# A two-helix minibinder against phage baseplate assembly protein V

The target was phage baseplate assembly protein V from Enterobacteriaceae, possibly a single domain of it, with this sequence: MNAELMRLISNIIRTGVIFDVNPQTWEVRVRSGGLETGWLRWSTARAGAFSVWVPPATGEQVAFVCIGGNPETAIIIGSLWSDDIPAPGSTLKEIIMTAPDGAVFRYDADAGALEAKGIKTASIQADTRITLDT

The starting design was a minibinder of 68 residues: SNDSKEEEKAMIRRLIKMIKGIVKKLQAMLAELEAAGDPSDAEYIAYIKILIKMLQEIIVRLYEELAQ

Computed backbone of the complex, before any changes:
Amino acid sequence: MNAELMRLISNIIRTGVIFDVNPQTWEVRVRSGGLETGWLRWSTARAGAFSVWVPPATGEQVAFVCIGGNPETAIIIGSLWSDDIPAPGSTLKEIIMTAPDGAVFRYDADAGALEAKGIKTASIQADTRITLDT
Amino acid sequence: SNDSKEEEKAMIRRLIKMIKGIVKKLQAMLAELEAAGDPSDAEYIAYIKILIKMLQEIIVRLYEELAQ
């Protein structure tokens, strides 16, 4: 393997840990080895007509790409599980979302079961109708 | 050795696949930004275009490495 090529790839494609979050500008700063990035737009699942707000946190691992190994500007391409923040699920047939207060939202496709657990209140508001049918 | 050479080629193929995936993500981001047409994204768009070009050049060099 060409060592120069591997060094180039390693400088452009990196992982790091979020150490600062600005919710007013929707930006984070990432630490990768001895390098600290500038303020980077954080990644979200959707930011168009449908928009998703699930804010990142300090300690979260991300993958990012940058020009010439200069981390002042970079593009975050995704969030990664880590030993410090492992995955919340264990099967391939569930969707699960966890919250910092311990709340859990889950759909289990094997059981056909929808759950919202550890919440304190639930509010549902519809202008016309809510239907419950078993 | 021949086993070591084949292991290296397998690793290079995995790298190409990964980098192609990153290029696809960047191209999708670029398409969305250009469709939105927000002038304030001009520098951001230019940065993504440079990244795509750099990654595509790396893919070419990796294919050249496979040919050896």

The site was largely hydrophobic. It ran from the target's N-terminal M1 along a helical stretch bearing L5, M6, L8, I9 and I12, across strand residues I13, V65, I75 and I77, and out to loop residues I67, T73 and R41. Both binder helices lay against this surface. All structures and binding effects described here were computed, and none was measured. Each trial made one or more substitutions in the current lead, the highest-ranked design up to that point.

1. Y47Q, in the binder's second helix, gave a predicted gain over the starting design. The tyrosine had hydrogen-bonded to the backbone of target I67 and T73 and rested against those residues, A74 and I75. Glutamine only grazed this region. Elsewhere, binder M11 met target M1 and binder E32 formed a salt bridge with target R46, while binder K25 lost its hydrogen bond to target I77, and binder L26 and M29 drew away from target I75. These mixed changes did not clearly explain the gain, though a smaller side chain may have suited the position. The variant became the current lead.

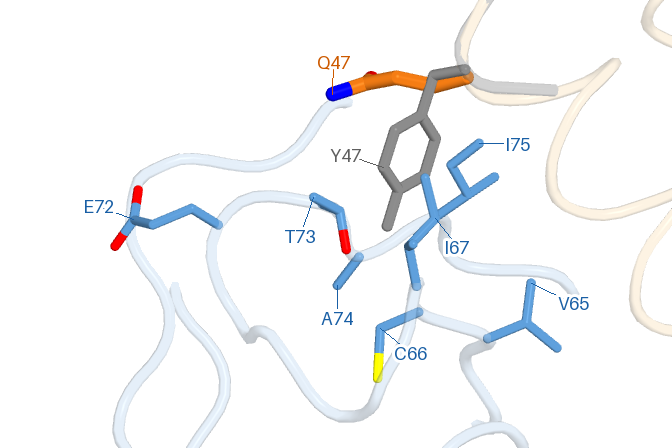
Y47Q beside target I67, T73, A74 and I75, with the old side chain in gray, the new one in orange and target residues in blue. These views use one predicted model apiece and draw its polar contacts as dashes; only those that persist from model to model count as bonds in the text.

2. With I19T, in the first helix, predicted binding was weaker. Isoleucine had sat against target I13, which the smaller, more polar threonine hardly reached. A hydrogen bond gained between binder E65 and the backbone of target N2 apparently did not repay the lost hydrophobic contact, and I19 stayed.

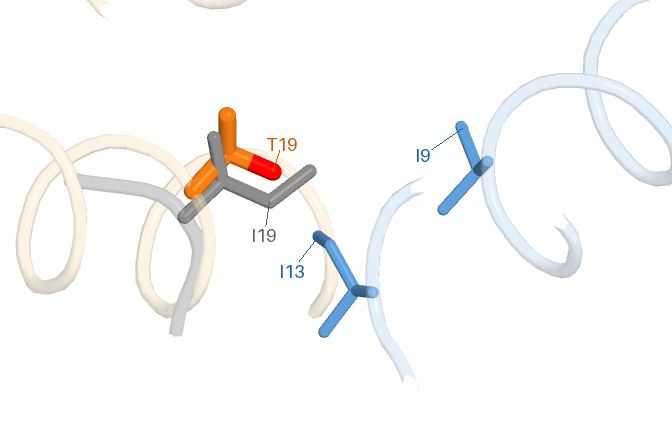
I19T with target I9 and I13.

3. E8W/Y44Q/M54F ranked far lower than the current lead. Binder E8 had lain against target M1 and hydrogen-bonded to its backbone, Y44 had covered target R41 and I75, and M54 had touched target I12 and I67. The variant could not be placed reliably on the target, so its new contacts were unknown and no single substitution could be blamed.

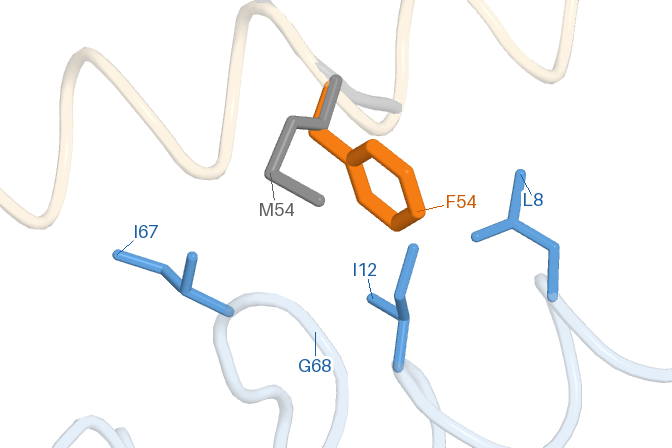
M54F near target L8, I12 and I67, with the variant laid onto the earlier design's pose.

4. L26Q/M54L/R61K was predicted to bind far worse. In the current lead, L26 met target V65, M54 met target I12 and I67, and R61 leaned on target L5. No dependable complex emerged. A polar amide facing a valine was one plausible cost, but its effect could not be separated from those of the other substitutions.

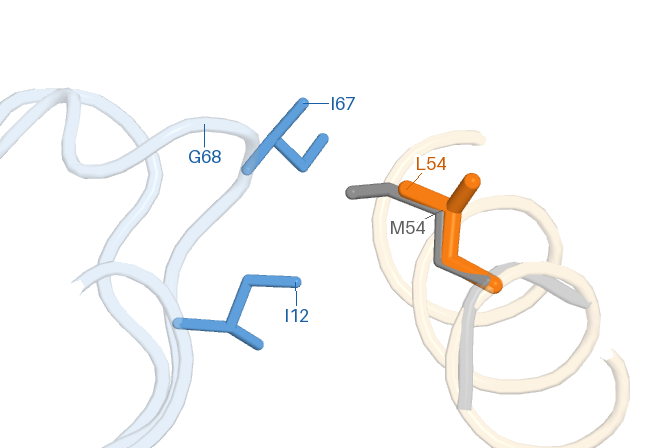
M54L near target I12, I67 and G68, superimposed on the earlier design's pose.

5. E8Q/Y44M/L55H brought a large predicted loss. It removed the charge beside target M1 and the aromatic ring over target R41 and I75, and put a polar ring where binder L55 had met target I13. Any of these might have mattered, since the variant's binding mode was too uncertain to interpret.

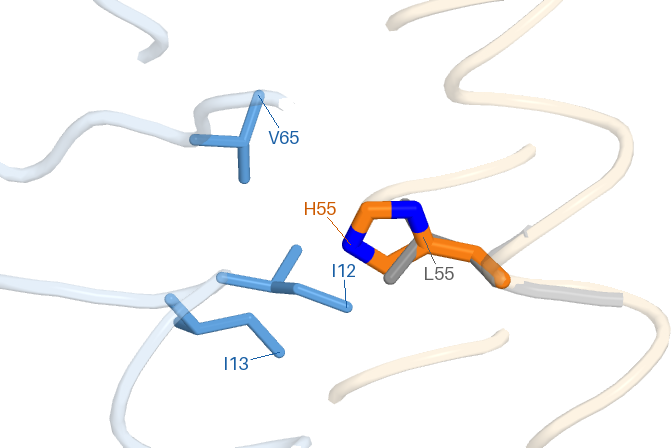
L55H among target I12, I13 and V65, overlaid on the earlier design's pose.

6. I50F, in the second helix, was far inferior by the score. Isoleucine had nestled against I67 in a target loop, and with phenylalanine the binder found no convincing position. Both side chains are hydrophobic, so the likelier difficulty was the size or flat shape of the ring.

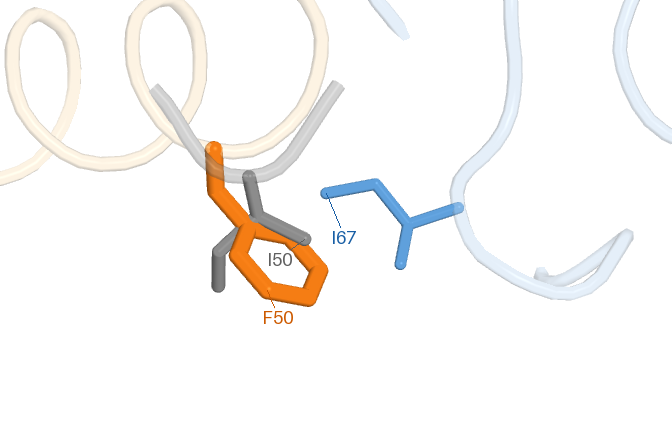
I50F next to target I67.

7. Predicted binding was much weaker with E8I alone, early in the first helix. An isoleucine side chain cannot reproduce glutamate's hydrogen bond to the backbone of target M1, and the variant had no well-defined bound arrangement. The result suggested that a polar partner for the target's N-terminus mattered, in keeping with the earlier combinations that replaced E8.

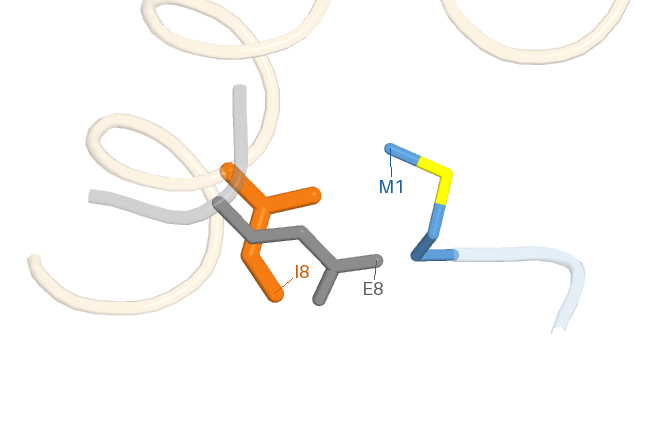
E8I next to target M1.

8. E8S/I48V/L51M ranked far lower than the current lead. Besides shortening the side chain that bonded to target M1, it trimmed binder I48, which had touched target I75, and reshaped binder L51, which had sat among target V65, C66, I67 and I75. The new contacts could not be established. Replacing E8 had already been costly alone, so the trial said little about the two conservative substitutions.

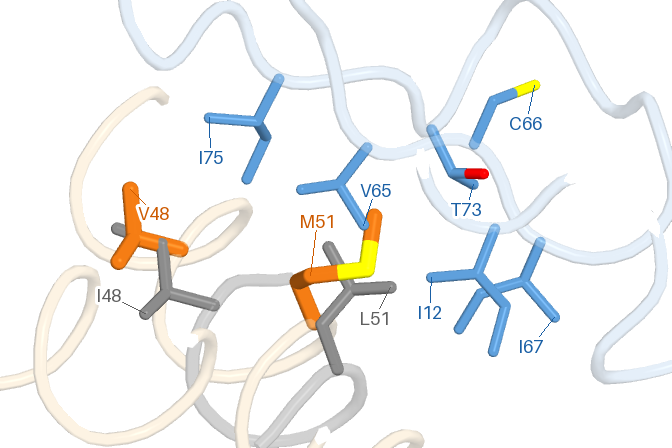
L51M and I48V with target V65, C66, I67 and I75.

9. A large predicted loss followed M18N/L51F/E65T. Binder M18 and E65 had only brushed target I13 and N2, respectively, whereas L51 was closely surrounded by target residues. Crowding by phenylalanine was therefore a reasonable suspicion, although the substitutions came together and yielded no trustworthy structure to confirm it.

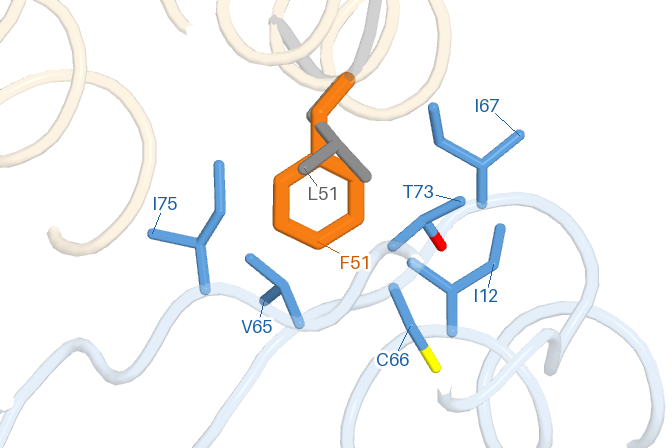
L51F among target V65, C66, I67 and I75, laid onto the earlier design's pose.

10. M11Q/E32W/M54L was predicted to bind better. Yet each new side chain made only slight contact. Q11 loosened methionine's hold on target M1, W32 gave up the salt bridge to target R46 and skimmed target A47, and L54 left target I12 and just reached target I67. Binder I58 did gain a contact with target L5. The contacts did not account for the improvement, and no substitution could be credited alone. All three joined Q47 in the current lead.

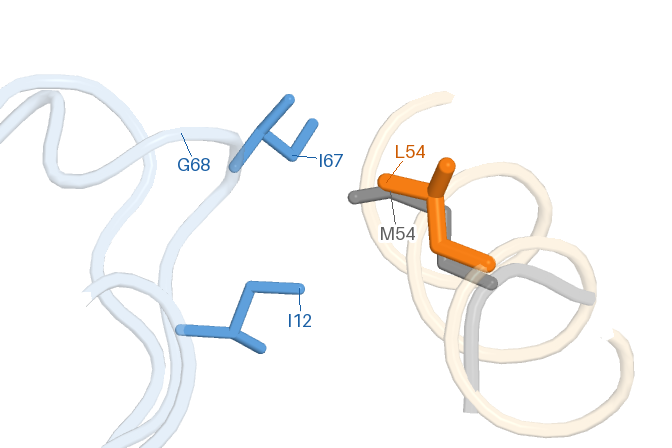
M54L with target I12, I67 and G68.

11. Y44R left predicted binding about the same. Tyrosine had lain across target R41 and I75. Arginine instead brought a positive charge close to R41, and the salt bridge from binder D41 to that residue disappeared. Why such unfavorable chemistry cost so little was unclear, though this part of the interface may have contributed only modestly. The current lead kept Y44.

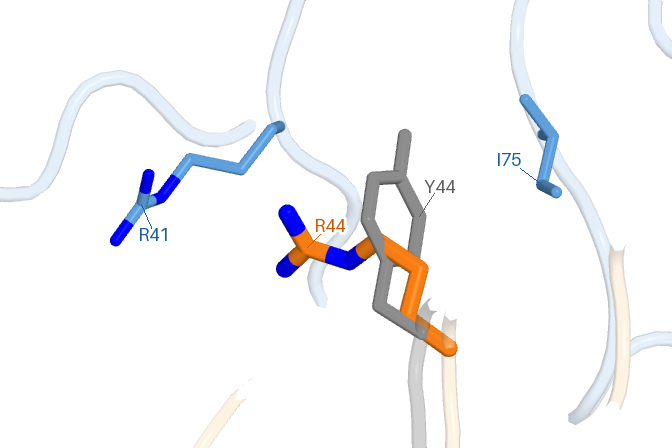
Y44R with target R41 and I75.

12. Q47D was superior by the score. Where glutamine had made only glancing contact with target I67, E72 and T73, the shorter aspartate settled against I67 and T73. No new salt bridge or hydrogen bond appeared, so a closer fit seemed a likelier explanation than charge pairing. That reading also matched the order of preference at this position, from tyrosine up through glutamine to aspartate. D47 was carried forward.

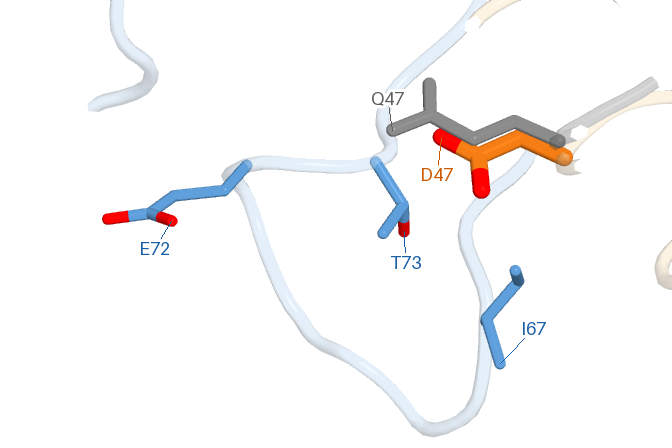
Q47D with target I67, E72 and T73.

13. L51W made predicted binding far weaker. Leucine had fitted among target V65, C66, I67 and I75, where strand and loop residues meet. The tryptophan variant could not be positioned with confidence. Its indole ring was probably too large for the space, consistent with the result for the combination containing L51F.

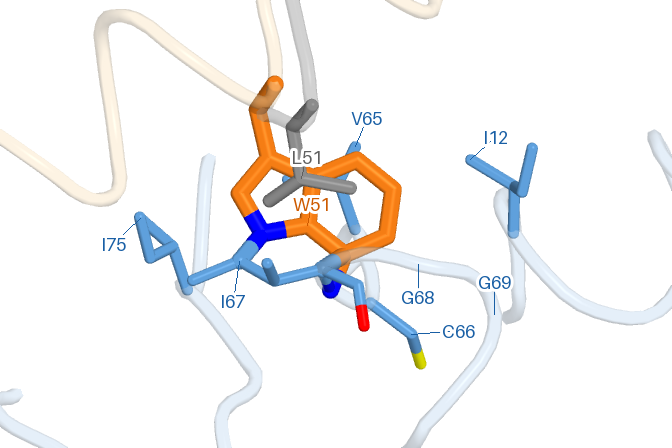
L51W among target I12, V65, C66, I67 and I75.

14. I48M/L55V/R61L, all in the second helix, ranked far lower. Binder I48 had contacted target I75, L55 had contacted target I12 and I13, and R61 had lain along target L5. The variant's placement was unresolved. Every replacement was nonpolar, which suggested that hydrophobicity alone was not enough along this face, though the individual effects remained unknown.

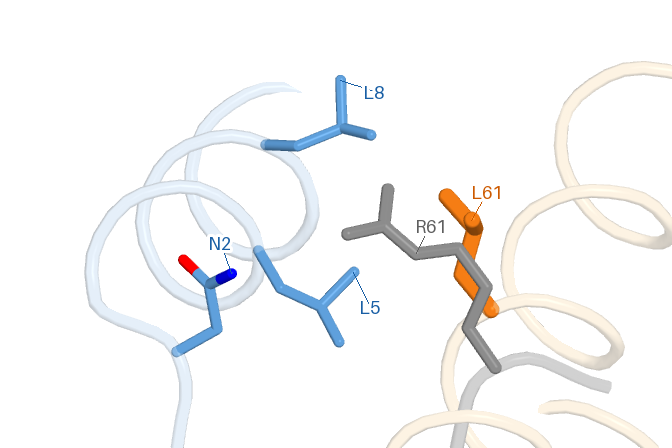
R61L with target N2, L5 and L8.

15. Y44R/D47R/L51N was far inferior to the current lead by the score. No credible complex remained to inspect. Y44R had been roughly neutral in an earlier lead, which pointed tentatively to the other substitutions. One put a long cation where aspartate had fitted against target I67 and T73, and the other put an amide into leucine's hydrophobic seat.

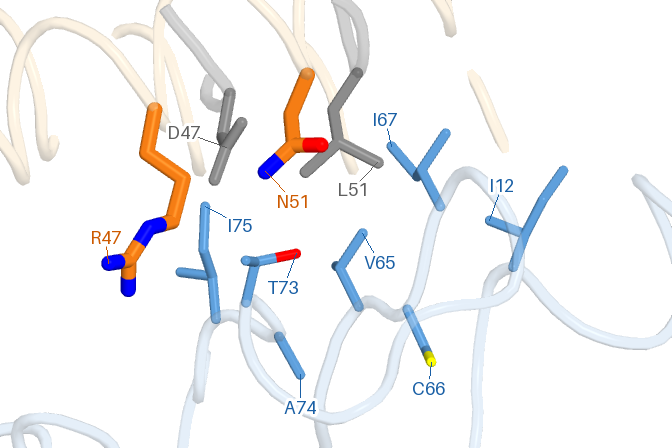
L51N and D47R with target V65, I67, T73 and I75.

16. I48Q alone produced a large predicted loss. Isoleucine had pressed against I75 on a target strand, and the glutamine variant had no reliable binding mode. An amide gains little from a hydrocarbon neighbor in return for shedding water, so this position probably needed a nonpolar side chain.

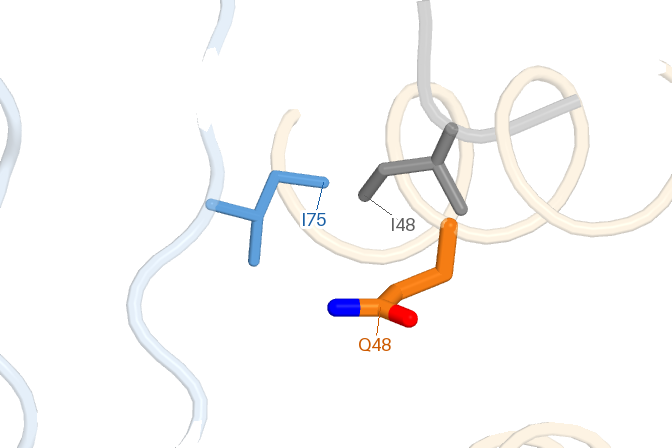
I48Q next to target I75.

17. L51N by itself was predicted to bind far worse. Asparagine kept contact with target I67 and hydrogen-bonded to the backbone of target T73, but lost leucine's contacts with V65, C66 and I75. Binder L15, L26 and M29 also parted from target M6, V65 and I75, respectively, while binder L54 gained target I67 and binder E65 gained target M1. The new interactions apparently could not replace the hydrophobic packing. This substitution was thus enough for a large loss without the arginines of trial 15.

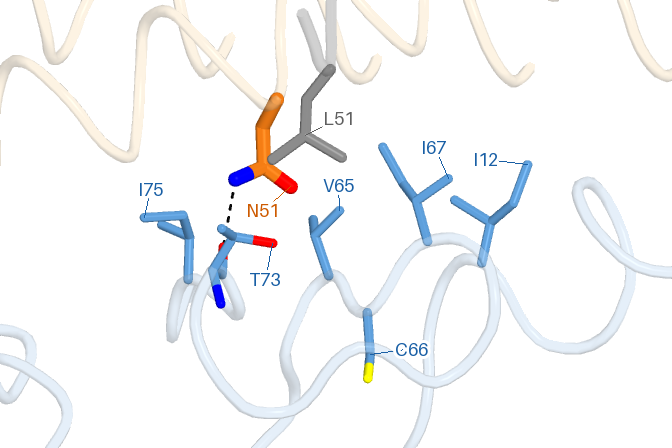
L51N among target V65, C66, I67, T73 and I75.

18. With L15W/I22L/R61F, predicted binding was much weaker. Binder L15 had met target M6, I22 had spanned target I13 and I77, and R61 had rested on target L5. The added aromatic bulk or the altered branching at position 22 might have spoiled the fit, but the modelled complex was too uncertain to tell. The current lead was unchanged.

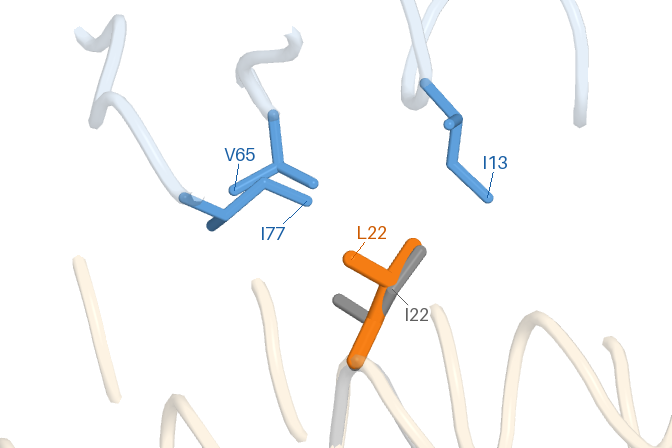
I22L near target I13, V65 and I77, superimposed on the earlier design's pose.

The best design overall came from trial 12 and differed from the start by M11Q/E32W/Y47D/M54L. It ranked far higher than the starting design, and its interface was predicted with confidence. Its sequence was: SNDSKEEEKAQIRRLIKMIKGIVKKLQAMLAWLEAAGDPSDAEYIADIKILIKLLQEIIVRLYEELAQ

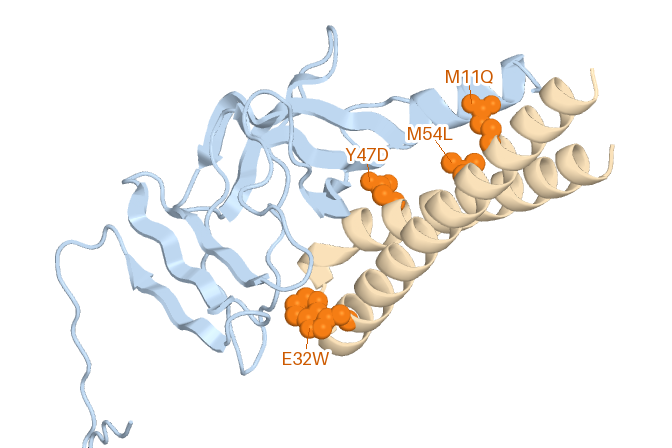
The final complex, with the target in pale blue, the binder in pale orange and the side chains that differ from the start as orange spheres.

For this target, the predictions favored a closely fitted aliphatic face spread over both binder helices. The clearest case was L51, seated among target V65, C66, I67 and I75, where both a much larger and a polar replacement gave large predicted losses. Single substitutions also supported isoleucine at position 48 against target I75, at 50 against target I67 and at 19 against target I13. Binder L15, I22, L26, M29, L55, I58 and L62 extended this face in the final model, although none was tested alone.

Around that core, the predictions favored glutamate at position 8, hydrogen-bonded to the backbone of target M1, and a short side chain at position 47 beside target I67 and T73, with aspartate the best of those tried. Binder Q11, W32 and L54 were supported only as a set, while Y44 and the salt bridge from binder D41 to target R41 appeared less critical. The changes to avoid, by these predictions, were replacing E8, putting polar groups at positions 19, 48 or 51, and introducing aromatic bulk at 50 or 51.